The starting design was a 64-residue minibinder of four helices, set against a largely helical face of the cell fate regulator YlbF (YheA/YmcA/DUF963 family) from Caldanaerobius. All structures and binding effects described here came from computation, and none was measured in a laboratory.

Target: MVNVHDAAYALASAIENCEEYKRLVEAKKKIEANPKNKEMLQDFHQKQLNYQTKQMMGEKADEELKQLQNLYRVLSMNMDLNEYLQAEYSFSTLVADVYKIIGDVLEKVRM

Starting design: ESFFEFNKRLVESGRPKEAKALFKIFLRSGLIPFEEMQRWVEEALKDPRLREVYERALREVLND

A model of the two together, with the target as the first chain:
């Protein structure tokens, strides 16, 4: 009776209706309503990606890490940006839990 | 267990292609908490298998 694809769509629907997702969507709307906050968050995410890339390629990235740490502190002091960061963490944890559940099934078939 | 720790287990169990695919999903979605990012970097630098997967995922996302 239960089709795996139907269950996957039901899971996606459940994710869209959970409190963690709703919190993140609302936090994102407040960020997007403020161009300065939107730009700061976009800049922060880009700097994270740049830092990670440098580290993996064996490049020295001490300056980039210092910039990220300072920027993170500034973002955390802003009420809307801090709420977004908290909502982002909460939702990422939920998504990770979902992937773990699926991954545990895949591990059972591994030789 | 964090997503990185699960992804690390995939690599250690011989499933690096799956690990890369999942890593790219998180990178593209922007769901990498700052507190987790530094741990991800540190662990990847300790293990050449993880580093290769992480580097390839990053390169592919950047080339989008």

Binder helices 1 and 2 lay along the target's C-terminal stretch, from Val95 to Arg110. The loop after helix 2 crossed target Phe91 and Ser92, and binder Phe34, at the start of helix 3, sat among target Phe44, Leu68, Gln69 and Tyr72. The rest of helix 3 and helix 4 covered target Gln48 to Met57, converging on Met56. Each mutant was made from, and compared with, the best design so far, termed the template. All substitutions were in the binder.

## Mutant 1

Ile25 to Phe with Phe34 to Thr reduced predicted binding. In the template, Ile25 only grazed target Tyr99, whereas Phe34 filled a mostly hydrophobic pocket. The mutant could not be placed reliably. Small, polar threonine probably left that pocket underfilled, although the two substitutions were not separated.

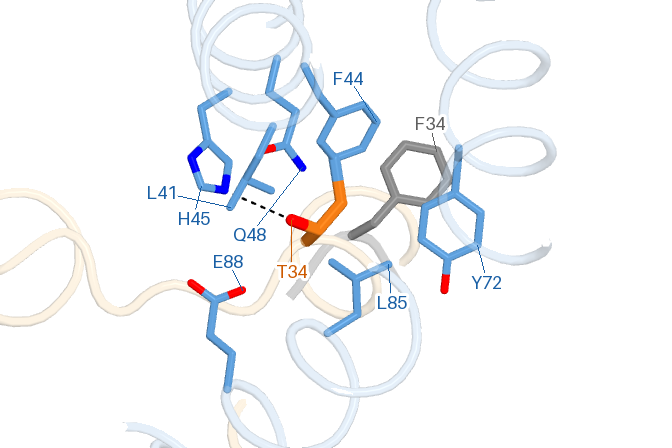
Phe34 to Thr near target Phe44, Gln48 and Tyr72, with the old side chain in gray, the new one in orange and target residues in blue. The close-ups each come from a single predicted structure, whose polar contacts are dashed; the text goes by what most predictions agree on, which may be fewer bonds.

## Mutant 2

The predicted effect of Glu1 to Gln with Leu31 to Phe was negative. Glu1 had rested against target Lys100, and Leu31 against target Phe91 and Ser92. No dependable binding mode emerged. Glutamine removed a charge complementary to the lysine, and a rigid ring may have fitted the loop site less well than leucine.

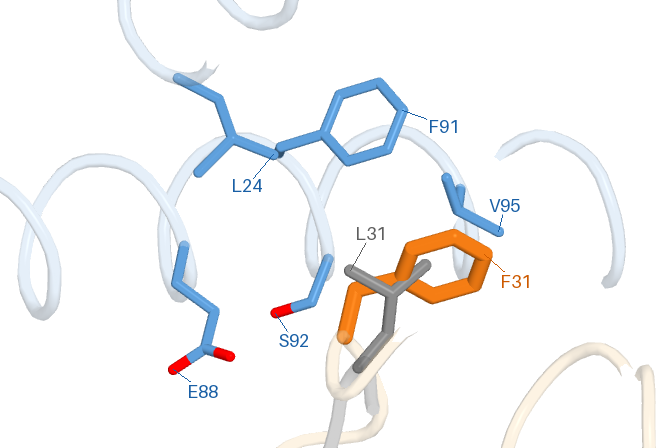
Leu31 to Phe with target Leu24, Glu88, Phe91, Ser92 and Val95.

## Mutant 3

A mutant combining Leu27 to Phe and Tyr54 to Gln scored below the template. Leu27 had been marginal to target Leu49 and Gln52, but Tyr54 had hydrogen-bonded to target Gln52 and lain against both it and Met56. The new arrangement was uncertain. Glutamine can form hydrogen bonds but lacks the ring's broad surface, which may have mattered.

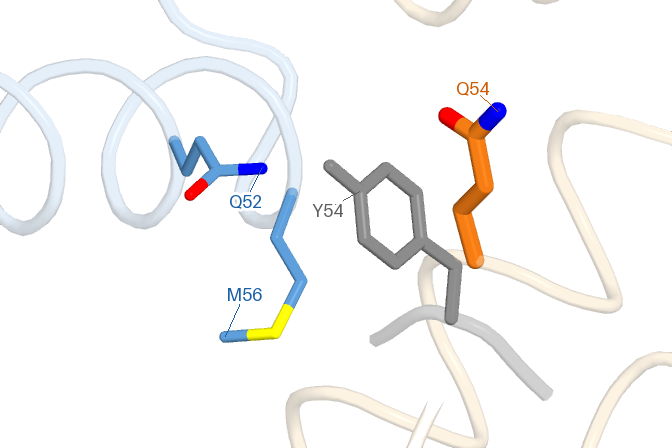
Tyr54 to Gln beside target Gln52 and Met56.

## Mutant 4

Val41 to Tyr with Glu55 to Met was predicted to be damaging. Both original residues touched target Met56, and Val41 also met target Gln55. The mutant's position remained unresolved, but a tyrosine could plausibly have crowded a space suited to compact valine.

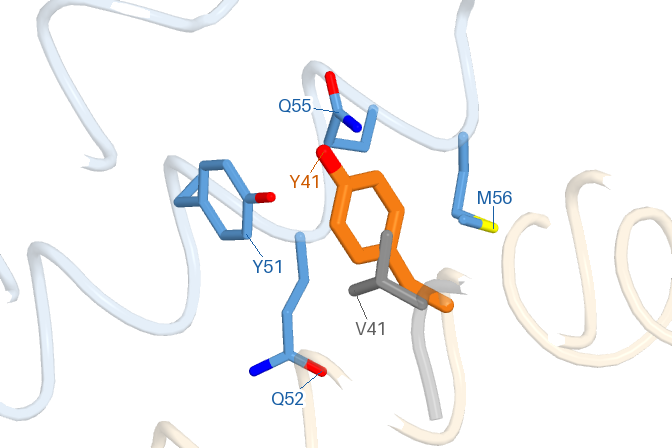
Val41 to Tyr, overlaid on the template's pose, with target Tyr51, Gln52, Gln55 and Met56.

## Mutant 5

Predicted binding fell with Glu1 to His and Ala44 to Gly. The template's contacts here were Glu1 with target Lys100 and Ala44 with target Met56; those of the mutant could not be assigned. Glycine removed the contacting methyl group and tends to weaken helices, while histidine gave up the negative charge. Either could have contributed.

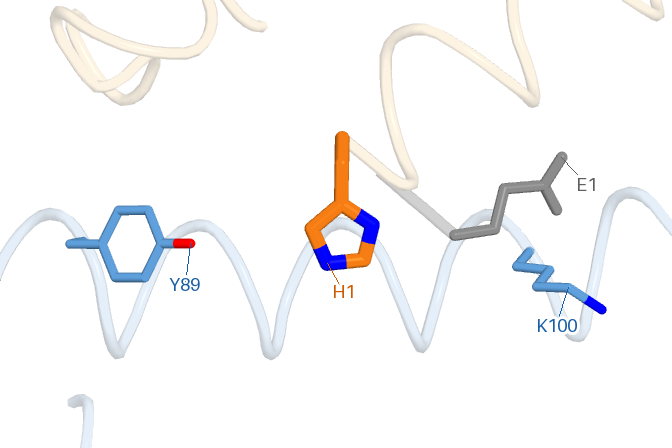
Glu1 to His, overlaid on the template's pose, with target Tyr89 and Lys100.

## Mutant 6

Glu36 to Arg together with Arg51 to Ile had a negative predicted effect. Glu36 had scarcely reached target Tyr89. Arg51 had lain against target Met56 and hydrogen-bonded to its backbone, a bond that an isoleucine side chain cannot make. Its loss was a possible cause, though the modelled complex was too uncertain to confirm this.

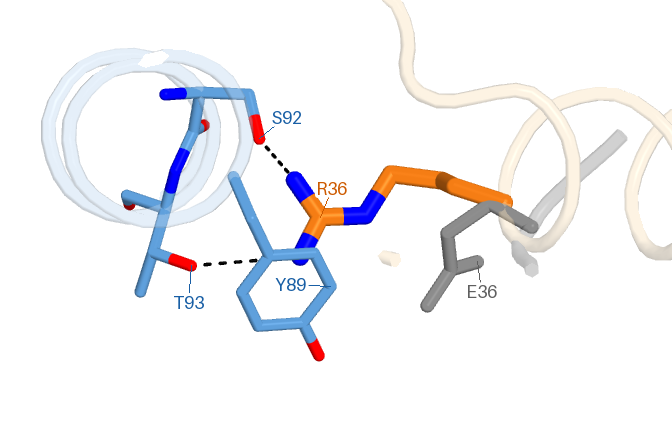
Glu36 to Arg near target Tyr89, Ser92 and Thr93.

## Mutant 7

Three substitutions, Glu35 to Phe, Val41 to Pro and Tyr54 to Leu, were together predicted to be harmful. They removed the groups through which Glu35 and Tyr54 had hydrogen-bonded to target Tyr72 and Gln52, respectively. Proline in the middle of helix 3 may also have distorted the surface facing target Gln55 and Met56. No convincing placement was found.

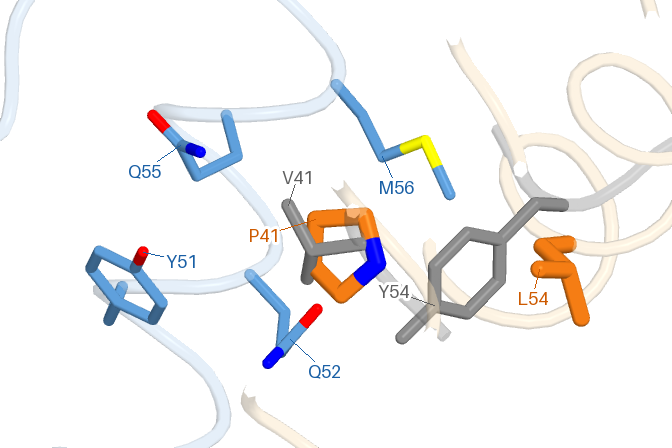
Val41 to Pro and Tyr54 to Leu with target Tyr51, Gln52, Gln55 and Met56.

## Mutant 8

With Phe3 to Trp, Phe6 to Val and Leu22 to Gln, the design scored below the template. The original residues had covered target Ala96, Gly103 and Tyr99, respectively. Small alanine and glycine leave room for large side chains to approach a helix, so valine may have fallen short, and glutamine made a greasy contact polar. Without a reliable model, the cause remained open.

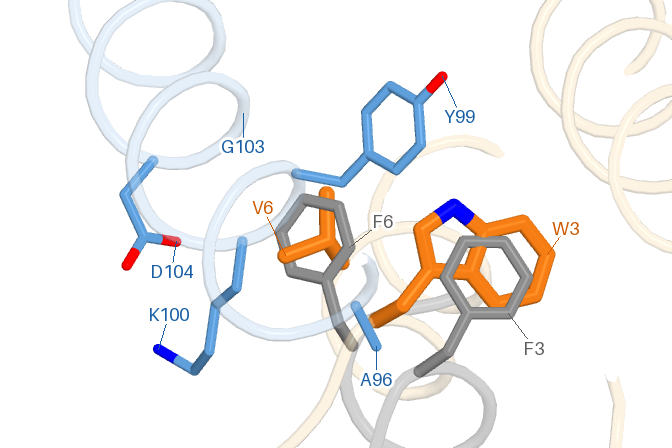
Phe3 to Trp and Phe6 to Val along target Ala96, Tyr99, Lys100, Gly103 and Asp104.

## Mutant 9

Ala44 to Ile alone reduced predicted binding. Alanine had sat against target Met56, and the mutant had no well-defined position on the target. Branched isoleucine was probably too bulky or less suited to the helix. Together with the glycine in mutant 5, this suggested that alanine was a good fit.

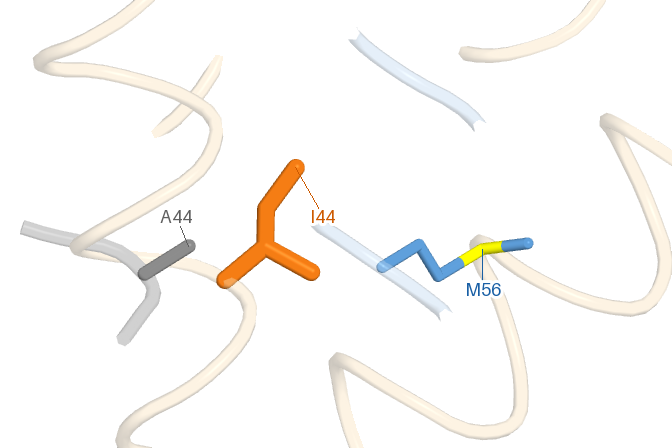
Ala44 to Ile next to target Met56.

## Mutant 10

The pair Asn7 to Val and Met37 to Phe was predicted to be damaging. Asn7 had no persistent contact with the target, while Met37 lay among target Gln48, Tyr51 and Gln52. The mutant's orientation was unclear. Flexible methionine may have followed this surface better than a ring, though an effect of valine on the binder's fold was not excluded.

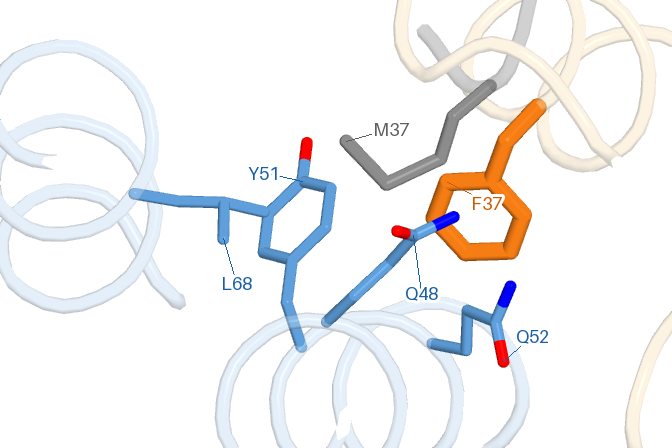
Met37 to Phe among target Gln48, Tyr51, Gln52 and Leu68.

## Mutant 11

Ser13 to Asp with Arg51 to Ser lowered predicted binding. Ser13 had touched target Arg110, so aspartate might have paired with its charge, but no trustworthy complex was obtained. Serine at position 51 was probably too short to reach the backbone of target Met56. As in mutant 6, replacing Arg51 accompanied a decline without being tested alone.

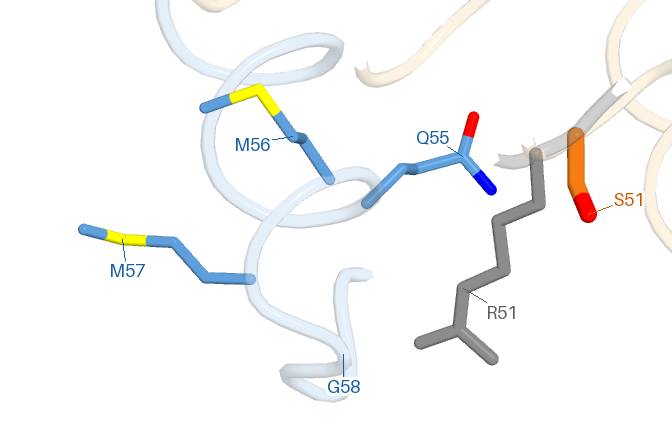
Arg51 to Ser near target Gln55, Met56, Met57 and Gly58.

## Mutant 12

For Leu31 to Tyr with Glu55 to Ile, the predicted effect was negative. Leu31 had contacted target Phe91 and Ser92, and Glu55 target Met56; the new contacts were indeterminate. The result echoed mutant 2, with an aromatic residue at position 31, and mutant 4, with a hydrophobic one at 55, so either substitution could have been responsible.

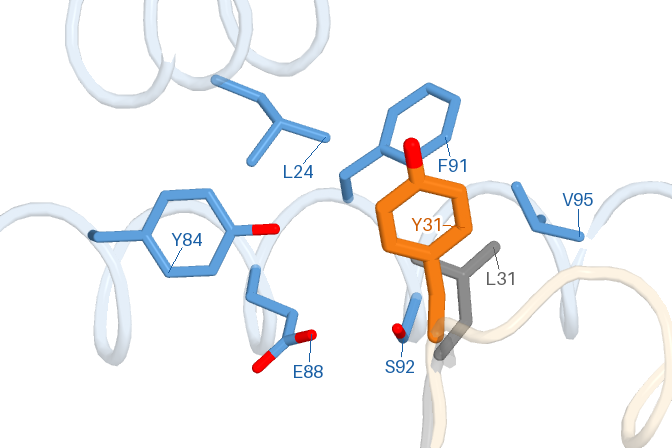
Leu31 to Tyr with target Leu24, Tyr84, Glu88, Phe91, Ser92 and Val95.

## Mutant 13

Leu62 to Gln greatly improved predicted binding. Near the end of helix 4, leucine had rested on target Leu49 and Thr53. Glutamine kept the Leu49 contact and hydrogen-bonded to target Asn50 and Thr53. Its amide apparently suited this partly polar edge, outweighing the loss of packing between binder Met37 and target Gln48 and between binder Tyr54 and target Gln52. This mutant became the template.

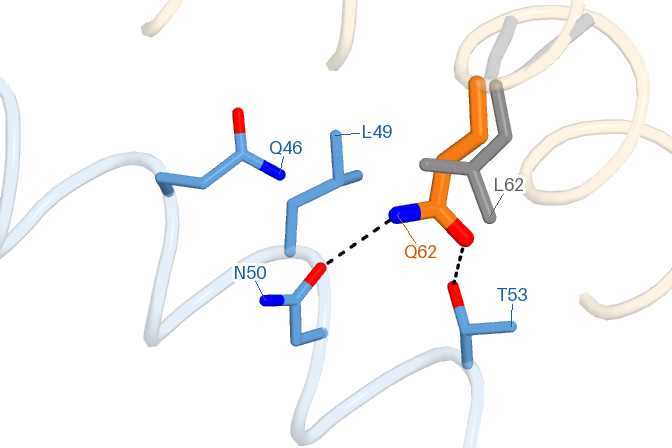
Leu62 to Gln with target Gln46, Leu49, Asn50 and Thr53.

## Mutant 14

Glu35 to Pro, Glu36 to Arg and Leu45 to Lys were jointly predicted to be advantageous. Pro35 gave up the hydrogen bond to target Tyr72 but lay against both that ring and target Tyr89; proline is well accommodated in a helix's first turn. Arg36 reached further than glutamate, contacting target Tyr89 and hydrogen-bonding to Ser92 and Thr93. Lys45 preserved leucine's contact with target Met56.

Elsewhere, binder Met37 regained target Gln48 and binder Gln38 met target Tyr51, while binder Leu58 left Met56. Arg36 had also appeared in mutant 6, so its surroundings or accompanying substitutions evidently mattered. All three substitutions were carried forward, with no way to divide the credit.

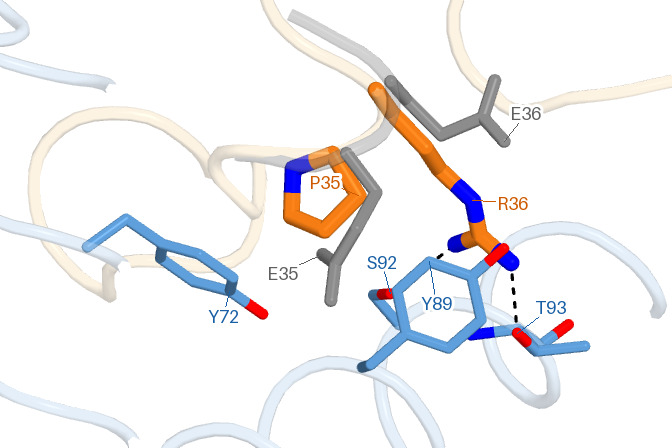
Glu35 to Pro and Glu36 to Arg with target Tyr72, Tyr89, Ser92 and Thr93.

## Mutant 15

Phe4 to Ile with Gln38 to Ile scored above the template. Neither residue at position 4 held a lasting target contact. Gln38 had packed against and hydrogen-bonded to target Tyr51, whereas Ile38 only brushed Tyr51 and Leu65. These contacts did not explain the gain.

A small repositioning may have contributed: the binder's Ile32 backbone bonded to target Gln48, Val41 met target Tyr51 and Leu58 returned to target Met56, while helix 1 lost contact with target Tyr99 and Leu106. Both substitutions were retained.

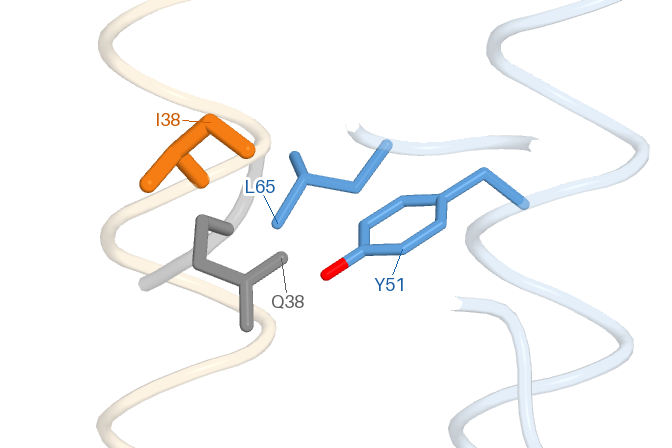
Gln38 to Ile near target Tyr51 and Leu65.

## Mutant 16

Phe6 to Tyr with Arg36 to Lys had a positive predicted effect. Tyr6 stayed against target Lys100 but lost the contact with Gly103, whose backbone now accepted a hydrogen bond from binder Arg15. Lys36 kept arginine's bonds to target Ser92 and Thr93, and its packing shifted from Ser92 to Tyr89. Either long, basic side chain thus seemed able to reach these hydroxyls. The pair entered the template, their individual contributions unknown.

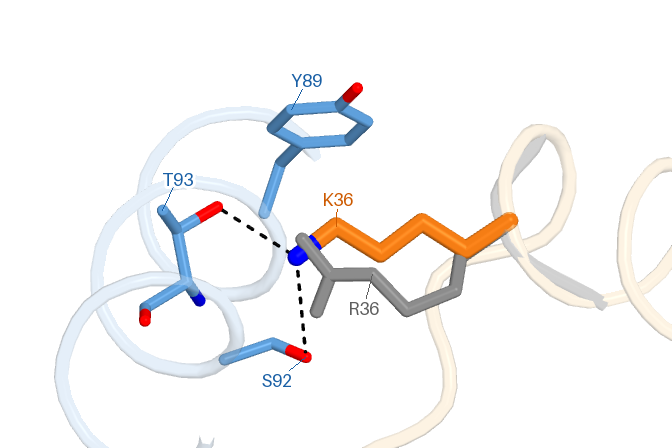
Arg36 to Lys with target Tyr89, Ser92 and Thr93.

## Mutant 17

Arg59 to Leu left predicted binding essentially unchanged. Arginine had touched target Met57, whereas leucine made no sustained contact. Binder Glu55 took up contact with Met57, perhaps compensating, and the backbone bond from binder Gly14 to target Arg110 disappeared. The template was kept.

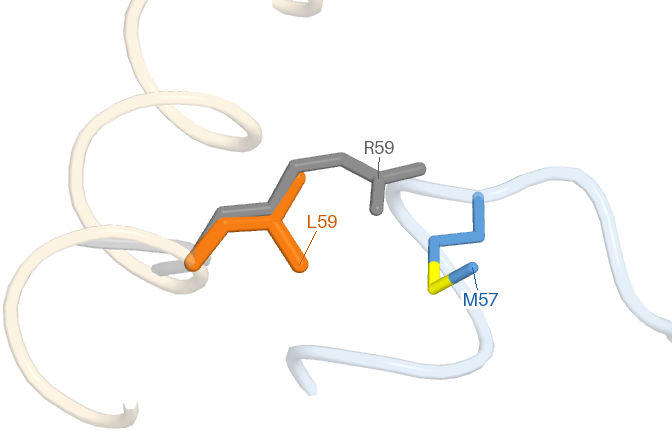
Arg59 to Leu near target Met57.

## Final design and target preferences

Mutant 16 was the best design, scoring far above the start with a confidently modelled interface. It carried Phe4 to Ile, Phe6 to Tyr, Glu35 to Pro, Glu36 to Lys, Gln38 to Ile, Leu45 to Lys and Leu62 to Gln.

Final design: ESFIEYNKRLVESGRPKEAKALFKIFLRSGLIPFPKMIRWVEEAKKDPRLREVYERALREVQND

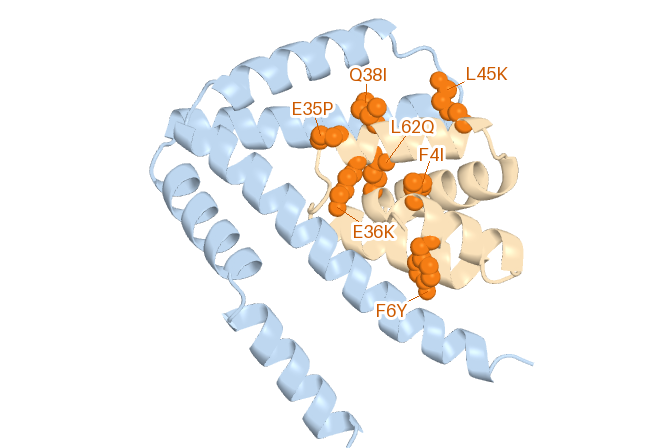
The final complex, with the target in pale blue, the binder in pale orange and side chains differing from the start as orange spheres.

The predictions favored a hydrophobic center, with binder Phe34 in the pocket beside target Phe44 and Tyr72, Leu31 on target Phe91, and flexible Met37 along target Gln48 to Gln52. Target Met56 was best enclosed by compact Val41 and Ala44, aromatic Tyr54, Leu58, and Arg51 with its bond to the target backbone. Binder Phe3, Leu22, Ile25 and Phe26 covered target Val95, Ala96 and Tyr99.

Around this center, the models favored well-placed hydrogen-bonding groups. The clearest was glutamine at binder position 62, facing target Thr53. The best design also set a long, basic residue at 36 against target Ser92 and Thr93, next to Pro35, and paired binder Arg9 and Arg15 with the acidic target Asp104 and Glu107.

Isoleucine at binder position 44 was predicted to be harmful on its own. On the weaker evidence of combined substitutions, the predictions also argued against rings at 31, 37 or 41, proline at 41, glycine at 44, shrinking Phe34 or Tyr54, and replacing Arg51.